# Substitutions in an antibody Fv against a DUF2442 protein

A tryptophan set in a helix is the most distinctive residue of this site on a bacterial DUF2442 domain-containing protein. Its broad indole ring is the largest side chain on a surface built from helices, strands and loops.

The target sequence was: MNTLISAEAKAQEVKITNEDLIVTLIDSREIKIPLVWFPKLFHATKAQRKKFRFIGNGIGIHWPSIDEDLSVPALLRI

The starting binder, an antibody Fv, was: VH: QVQLVQSGAEVKKPGASVKVSCKAFGYTFTDYAIHWVRQAPGQGLEWVGWIIPLSGKTNYAQKFQGRVTMTRDTSISTAYMELSRLRSDDTAVYYCARERFGFGGLAIWGQGTMVTVSS VL: DIQMTQSPSSVSASVGDRVTIACRASESVLFYLNWYQQRPGKAPQLLIYAASLLQSGVPSRFSGSGSGTDFTLTINSLQPEDFATYYCQQNYSDPWTFGGGTKLEIK

The predicted pose of the binder on its target:
Amino acid sequence: MNTLISAEAKAQEVKITNEDLIVTLIDSREIKIPLVWFPKLFHATKAQRKKFRFIGNGIGIHWPSIDEDLSVPALLRI
Amino acid sequence: QVQLVQSGAEVKKPGASVKVSCKAFGYTFTDYAIHWVRQAPGQGLEWVGWIIPLSGKTNYAQKFQGRVTMTRDTSISTAYMELSRLRSDDTAVYYCARERFGFGGLAIWGQGTMVTVSS
Amino acid sequence: DIQMTQSPSSVSASVGDRVTIACRASESVLFYLNWYQQRPGKAPQLLIYAASLLQSGVPSRFSGSGSGTDFTLTINSLQPEDFATYYCQQNYSDPWTFGGGTKLEIK
């Protein structure tokens, strides 16, 4: 059962800096990924970047104003 | 079960318009973009555009700009593609397809709608 | 628009063979590269997304690799149901563009 929590890979926090997308998982790991890998986020305003929703209790992250969707399990695999 | 079900085949004359419907089942319609992709007989796949059901926002391939209109009715979980001023080279199977969540890719496809344009 | 070039346009192979299909983008698409299978008379089906990630329900004999401009789909131990046309497609930027397809035929 312990691997099930890690296998689901869920976000609890998201930060965006000028250079990075930073996702904090429910198990406290941080993923730091170059923001340029996500063109919609890279070209978005600070206000747009802050307007997101978690989907599936953190399996996904959705930014409605720029229509960006990120799969947290997939982020761990790229 | 997640699926997309399209309206039936259409035969049209040059200059007419066609409107194809795509009804979504088994998921929250407003959570995923719907794309339209066409395939002429014996040819490859050609992207027509997308619609965001939540907002109604669209984006079309340049060659269809001015002739295609994508709409949706969220109350019946249905997307539409209308193509006007039809020509013989618009003869194709038209697919609707849903993005997967995260990193895109068209994970769910409708069965396709054959549109035949002939004089 | 980003042009996607597939090679070869067709390939003949036998059941049990290993087949590779190449896809090249005219400019970098990072990892935003998908692979589809289309059997005659059917809609396409997603095999691989994000260059290398296997779509749910797809057999593990399919794999994808590459990034940037050069990508490969590999089918290990070809099965009878794998004889189909394969398309790559980029979703890095609009318009989404497909490769011309690779028809995999039985030898």

All structures and binding changes described here were computational predictions, not experimental observations. HC and LC mark the binder's heavy and light chains, and numbering is sequential along each chain rather than following an antibody scheme. A script chose the substitutions and applied them to the best design so far, called the template.

## Trial 1: HC F101Y and LC F31T

Let's begin with HC F101Y and LC F31T. Together they hurt predicted binding. The first added a hydroxyl to a ring in CDR-H3, and the second replaced a ring in CDR-L1 with a small polar side chain. Neither the starting design nor the variant could be placed reliably on the target, so contacts could not explain the decline. The starting design remained the template.

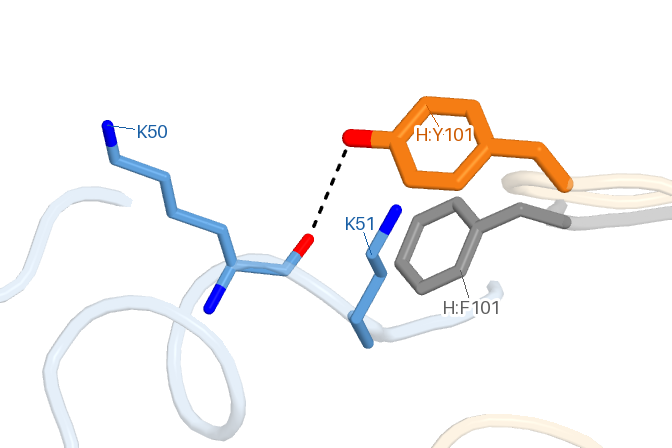
HC F101Y is shown near target K50 and K51, with the old binder laid onto the new pose, the old side chain gray, the new one orange and target residues blue. In every panel, a dashed line is a polar contact in that particular model; the text counts only contacts that most of the models share.

## Trial 2: LC L53F

In the computational screen, LC L53F was predicted to weaken binding. This CDR-L2 position stayed hydrophobic but traded a branched side chain for a larger, flat ring. Such a ring generally needs a matching surface to lie against, and with the binding arrangement still uncertain, none could be identified. The substitution was dropped.

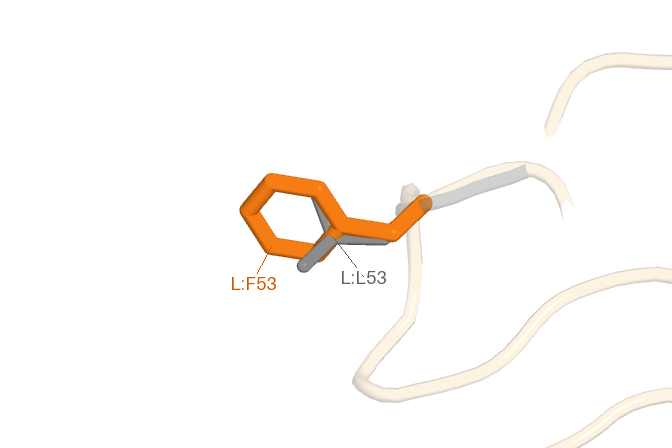
LC L53F is shown with the old binder laid onto the new pose and no target residue close enough to draw.

## Trial 3: HC I52H/F103I and LC L30Y/Y92F

Judged against the template, HC I52H/F103I with LC L30Y/Y92F diminished predicted binding. The set made CDR-H2 more polar, removed a ring from CDR-H3, added one to CDR-L1 and took a hydroxyl from CDR-L3. No dependable complex emerged, and the loss could not be assigned to any one change. None was kept.

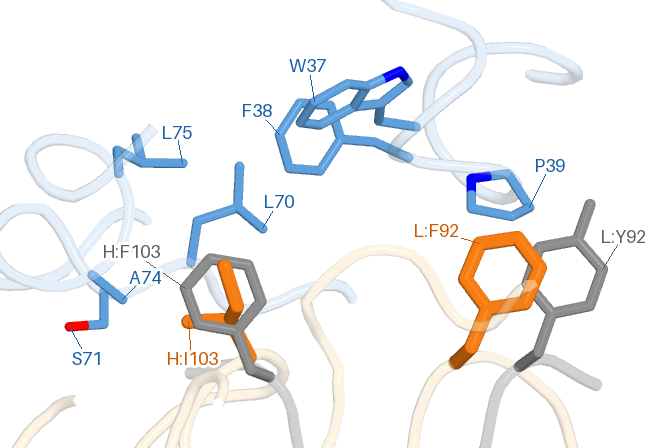
HC F103I and LC Y92F are shown with target W37, F38, P39, L70, A74 and L75.

## Trial 4: LC L53F/Y92F

LC L53F/Y92F, applied to the template, yielded a binder predicted to be looser. Both substitutions put a nonpolar phenyl ring in a light-chain loop, one replacing leucine and the other tyrosine. The Fv still had no well-defined position on the target, leaving no contacts to interpret. The template stayed as it was.

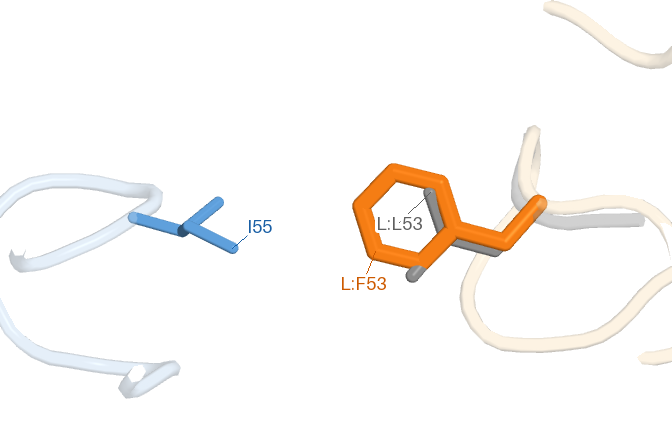
LC L53F is shown near target I55, with the old binder laid onto the new pose.

## Trial 5: HC L54I/S55N and LC L53F/Y92F

Consider HC L54I/S55N with LC L53F/Y92F. This set helped predicted binding, and for the first time the Fv settled into a credible position.

In CDR-H2, HC I54 rested against target P64, while HC N55 made a hydrogen bond to the backbone of target S65. This chemistry suits a loop: isoleucine can cover proline's nonpolar ring, and asparagine's amide can pair with exposed backbone. LC F53 lay against target A74, R77 and I78, and LC F92 met target P39.

The light-chain pair had fared worse by itself in trial 4, so adding the heavy-chain pair made the difference here. Whether one or both heavy-chain changes mattered, and whether they needed the light-chain pair, remained open. All four substitutions entered the template.

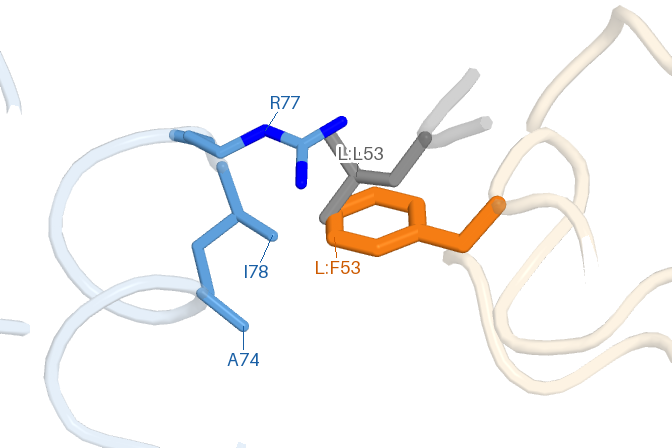
LC L53F is shown with target A74, R77 and I78.

## Trial 6: HC E99D and LC F31L

The screen predicted that HC E99D with LC F31L would greatly weaken binding. In the template, HC E99 of CDR-H3 formed a salt bridge with target K40 but also sat near the like charges of target D67 and D69. LC F31 leaned on target I78.

Aspartate kept the negative charge with less reach, and leucine gave up the aromatic face. Either change might have undone a useful contact, but the variant could not be placed well enough to tell. Both were discarded.

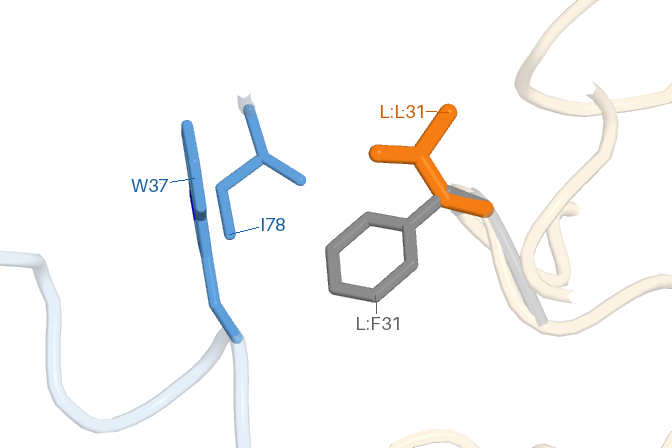
LC F31L is shown with target W37 and I78, the variant laid onto the earlier design's pose.

## Trial 7: HC Y32H and LC F92Y

Compared with the template, HC Y32H with LC F92Y improved predicted binding. HC Y32, in CDR-H1, had only grazed target D67 and D69, whereas the smaller histidine made a hydrogen bond to target D69. LC Y92 restored the starting residue and lay against target P39 just as phenylalanine had. Elsewhere, HC F103 lost its contact with target F38.

The new hydrogen bond was a plausible source of the gain, since a histidine NH can donate to a carboxylate, but neither substitution was tested alone. Both were carried forward.

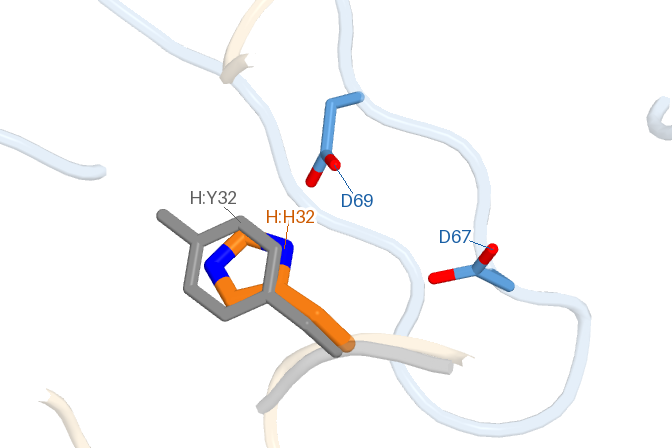
HC Y32H is shown with target D67 and D69.

## Trial 8: HC E99K

HC E99K, applied to this template, gave a binder predicted to be tighter. The glutamate had paired with target K40 at the cost of sitting near negatively charged target D67. Lysine gave up that pairing and formed a salt bridge with target D69 instead. HC F103 also regained its contact with target F38.

Because this substitution came alone, the gain belonged to it. The likely reason was that a positive charge suited the two nearby target aspartates better than a negative one. A residue can make a salt bridge and still be a poor match for its wider surroundings. HC K99 joined the template.

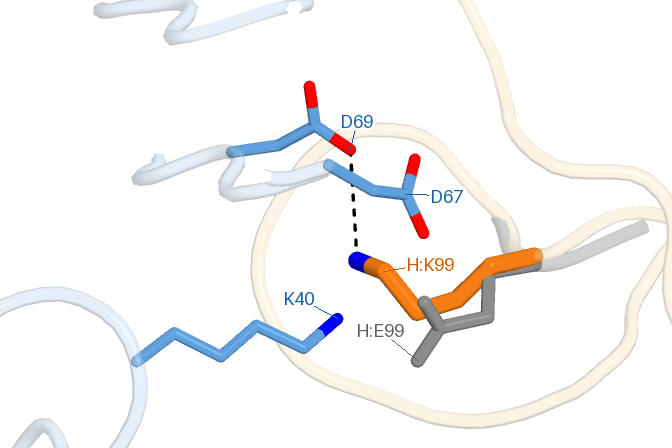
HC E99K is shown with target K40, D67 and D69.

## Trial 9: HC I52K

Let's turn to HC I52K. It hurt predicted binding. The CDR-H2 isoleucine had fitted along target S65, I66 and D67. Of these, lysine kept only D67, and without forming a salt bridge. HC A33 lost both its packing and its backbone hydrogen bond to target D67, and HC N55 lost its bond to the backbone of target S65.

A new contact between LC F31 and target W37 did not make up the difference. The compact isoleucine probably helped seat its neighbours, a job that a long, charged side chain did less well even beside an aspartate. HC I52 stayed.

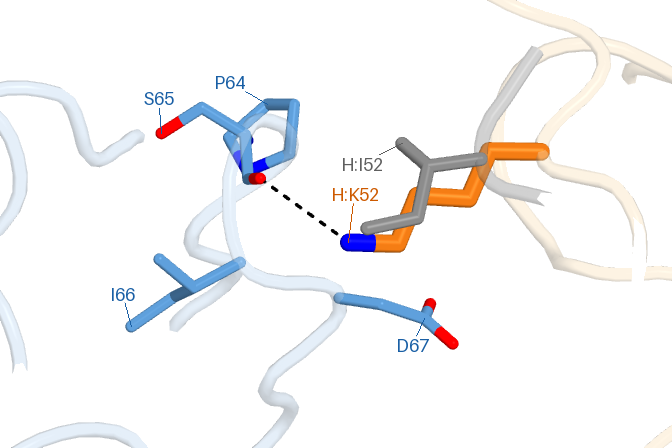
HC I52K is shown with target P64, S65, I66 and D67.

## Trial 10: HC H35N/I52N/G102H and LC Y92S

In the screen, HC H35N/I52N/G102H with LC Y92S was predicted to weaken binding sharply. The set replaced the isoleucine lying along target S65 to D67 and the ring covering target P39 with polar side chains. HC H35 had only brushed target D67, and HC G102 had skimmed target D69, L70 and S71, where a histidine might not have had room.

Lost packing and crowding were both possible, but the variant had no reliable placement to distinguish them. The template was unchanged.

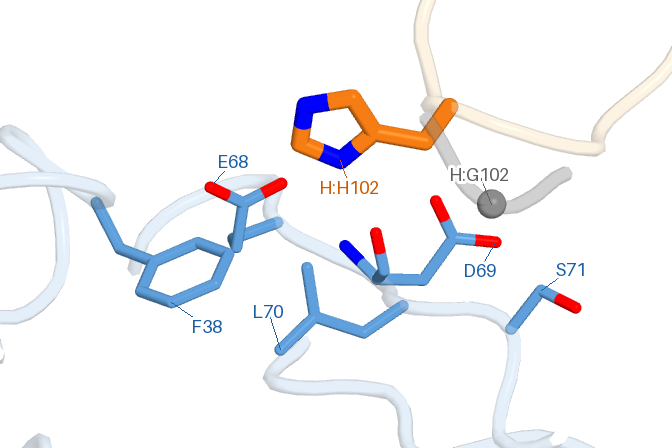
HC G102H is shown with target F38, E68, D69, L70 and S71.

## Trial 11: LC N91S

Judged against the template, LC N91S left predicted binding about the same. Neither asparagine nor the smaller serine made a persistent target contact from this CDR-L3 position, which probably explained the tolerance. HC F101 picked up a contact with target L70, but that brought no clear benefit. The template kept LC N91.

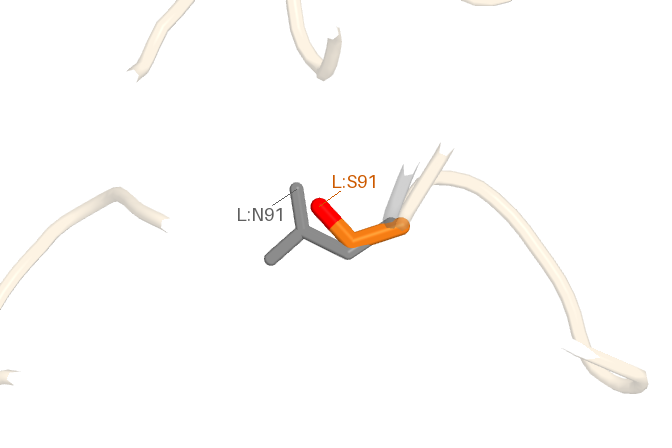
LC N91S is shown with no target residue close enough to draw.

## Trial 12: HC K99Y/G102Y

Applying HC K99Y/G102Y yielded a binder predicted to be far looser. One tyrosine removed the charge that had paired with target D69. The other put a large ring where glycine had lightly touched target D69, L70 and S71.

Glycine permits close approach and unusual backbone angles, so replacing it may have crowded the interface or reshaped CDR-H3. The modelled complex became uncertain, and the two effects could not be separated. Neither substitution was kept.

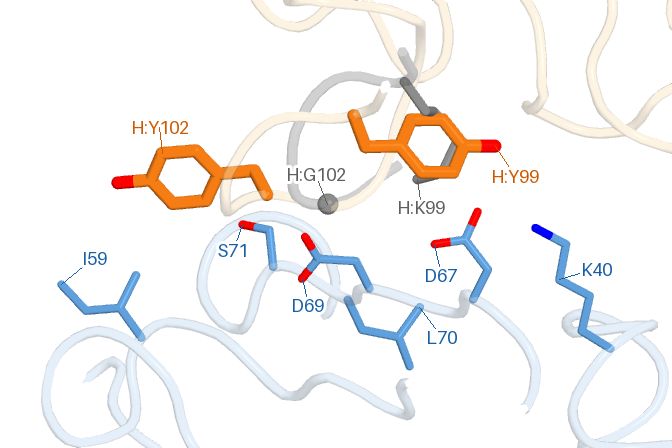
HC K99Y/G102Y is shown with target K40, I59, D67, D69, L70 and S71.

## Trial 13: HC H32T/H35S and LC Y32V/F53Q

Now take HC H32T/H35S with LC Y32V/F53Q. This set badly hurt predicted binding and left no dependable complex. In the template, both histidines made only glancing contacts around target D67, and HC H32 no longer showed its earlier hydrogen bond.

The light chain seemed to have more to lose. LC Y32, in CDR-L1, had hydrogen-bonded to the backbone of target W37 and rested on target P39, while LC F53 had covered target A74, R77 and I78. Valine lacks tyrosine's reach and hydroxyl, and glutamine lacks an aromatic face, though neither change was isolated. The set was rejected.

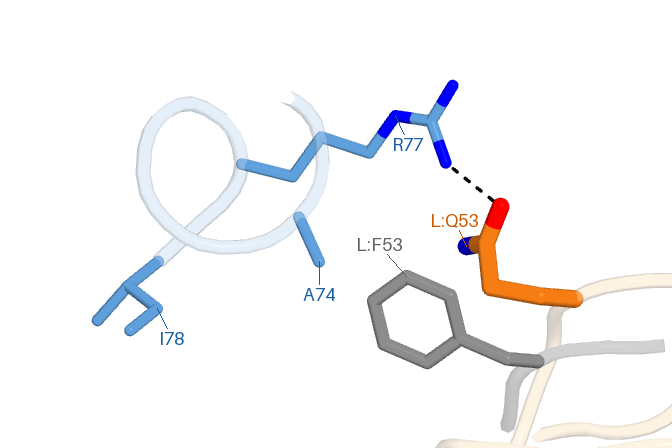
LC F53Q is shown with target A74, R77 and I78.

## Trial 14: HC H32R/A33M/F101K and LC L30M

The screen predicted much weaker binding for HC H32R/A33M/F101K with LC L30M. HC A33, in CDR-H1, had sat against target D67 and bonded to it through its backbone, beside the lightly engaged HC H32. HC F101 had lain across target I55, G60 and D69, and LC L30 against target W37.

Longer side chains may have disturbed the close approach of CDR-H1, and lysine removed a ring from the target's strands. The variant's contacts could not be established, but extra positive charge evidently did not rescue this combination. The template stood.

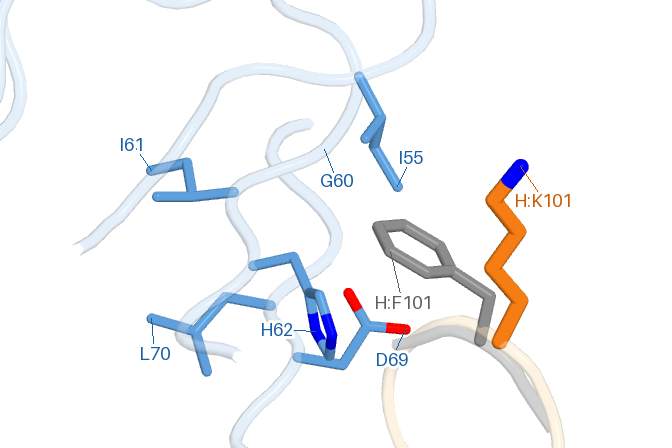
HC F101K is shown with target I55, G60, I61, H62, D69 and L70.

## Trial 15: HC F101W/G102N and LC L30V/F53D

Relative to the template, HC F101W/G102N with LC L30V/F53D greatly diminished predicted binding. The heavy-chain changes enlarged neighbouring residues that had faced target I55, G60 and D69 to S71. Valine shortened the side chain touching target W37, and aspartate put a charge where a ring had met target A74, R77 and I78.

Although arginine can pair with aspartate, the rest of that patch was nonpolar and probably a poor home for it. With no trustworthy placement for the variant, the cause stayed unresolved. Nothing was carried forward.

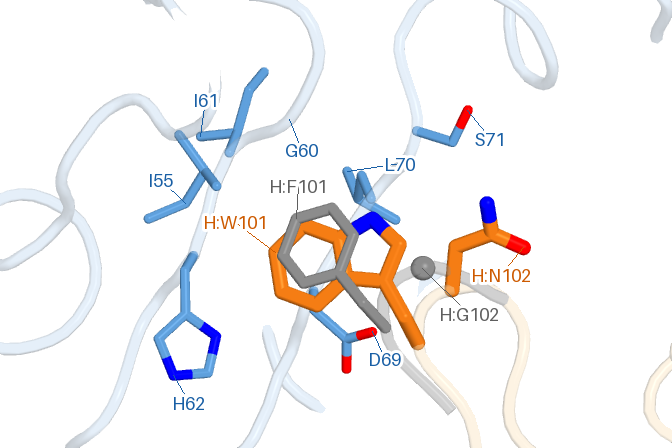
HC F101W/G102N is shown with target I55, G60, H62, D69, L70 and S71.

## Trial 16: HC T30V/A33I/K99T and LC F53W

HC T30V/A33I/K99T with LC F53W, applied to the template, gave a binder expected to be much looser. HC T30, in CDR-H1, had only brushed target P64. Of the other changes, isoleucine added bulk beside target D67, threonine could not keep the salt bridge to target D69, and tryptophan enlarged the ring against target A74, R77 and I78.

Crowding, lost charge or both could have been responsible, but the variant's position was too uncertain to say. The set was discarded.

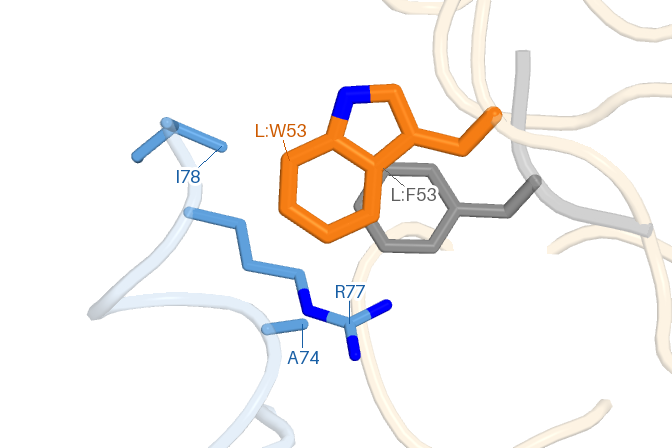
LC F53W is shown with target A74, R77 and I78.

## The resulting design

The best design was the template from trial 8, carrying HC Y32H/L54I/S55N/E99K and LC L53F, with LC position 92 back at its original tyrosine. Its predicted binding was far better than that of the start, and its interface was modelled with moderate confidence.

Its sequence was: VH: QVQLVQSGAEVKKPGASVKVSCKAFGYTFTDHAIHWVRQAPGQGLEWVGWIIPINGKTNYAQKFQGRVTMTRDTSISTAYMELSRLRSDDTAVYYCARKRFGFGGLAIWGQGTMVTVSS VL: DIQMTQSPSSVSASVGDRVTIACRASESVLFYLNWYQQRPGKAPQLLIYAASFLQSGVPSRFSGSGSGTDFTLTINSLQPEDFATYYCQQNYSDPWTFGGGTKLEIK

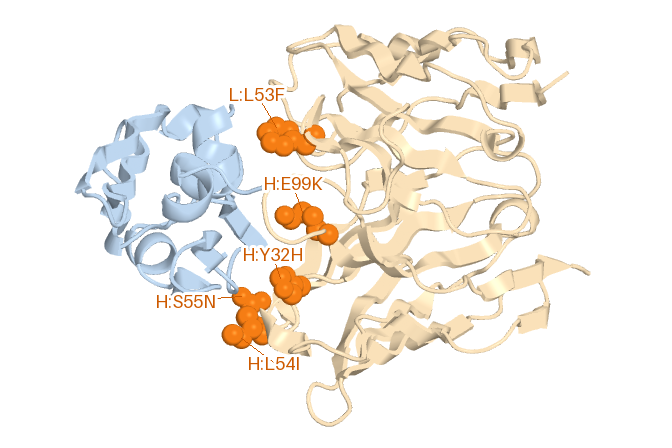
The whole final complex is shown with the target pale blue, the binder pale orange and side chains that differ from the start as orange spheres.

## What this target wants from a binder

Near target D67 and D69, the predictions favored a well-placed positive charge: lysine at HC 99, paired with target D69. Along the target loop from P64 to I66, they favored isoleucine over lysine at HC 52, and the pair of hydrophobic HC I54 and hydrogen-bonding HC N55. Nearby, small HC A33 bonded through its backbone to target D67. HC D31, which was never varied, formed a salt bridge with target R53 and a backbone hydrogen bond to target H62.

The rest of the modelled interface was largely aromatic. HC F101 covered target I55 and G60, and HC F103 sat among target F38, L70, A74, L75 and I78. LC F31 and LC F53 met target I78, although LC L53F had not helped when tried alone on the starting design. Around target W37 and P39, LC L30, LC Y32 and LC Y92 supplied nonpolar surface, and LC Y32 added a hydrogen bond to the target backbone.

The predictions argued against adding positive charge indiscriminately. Less directly, because the evidence came from combined substitutions, they favored keeping HC A33 and HC G102 small and avoiding small or polar replacements for the interface rings.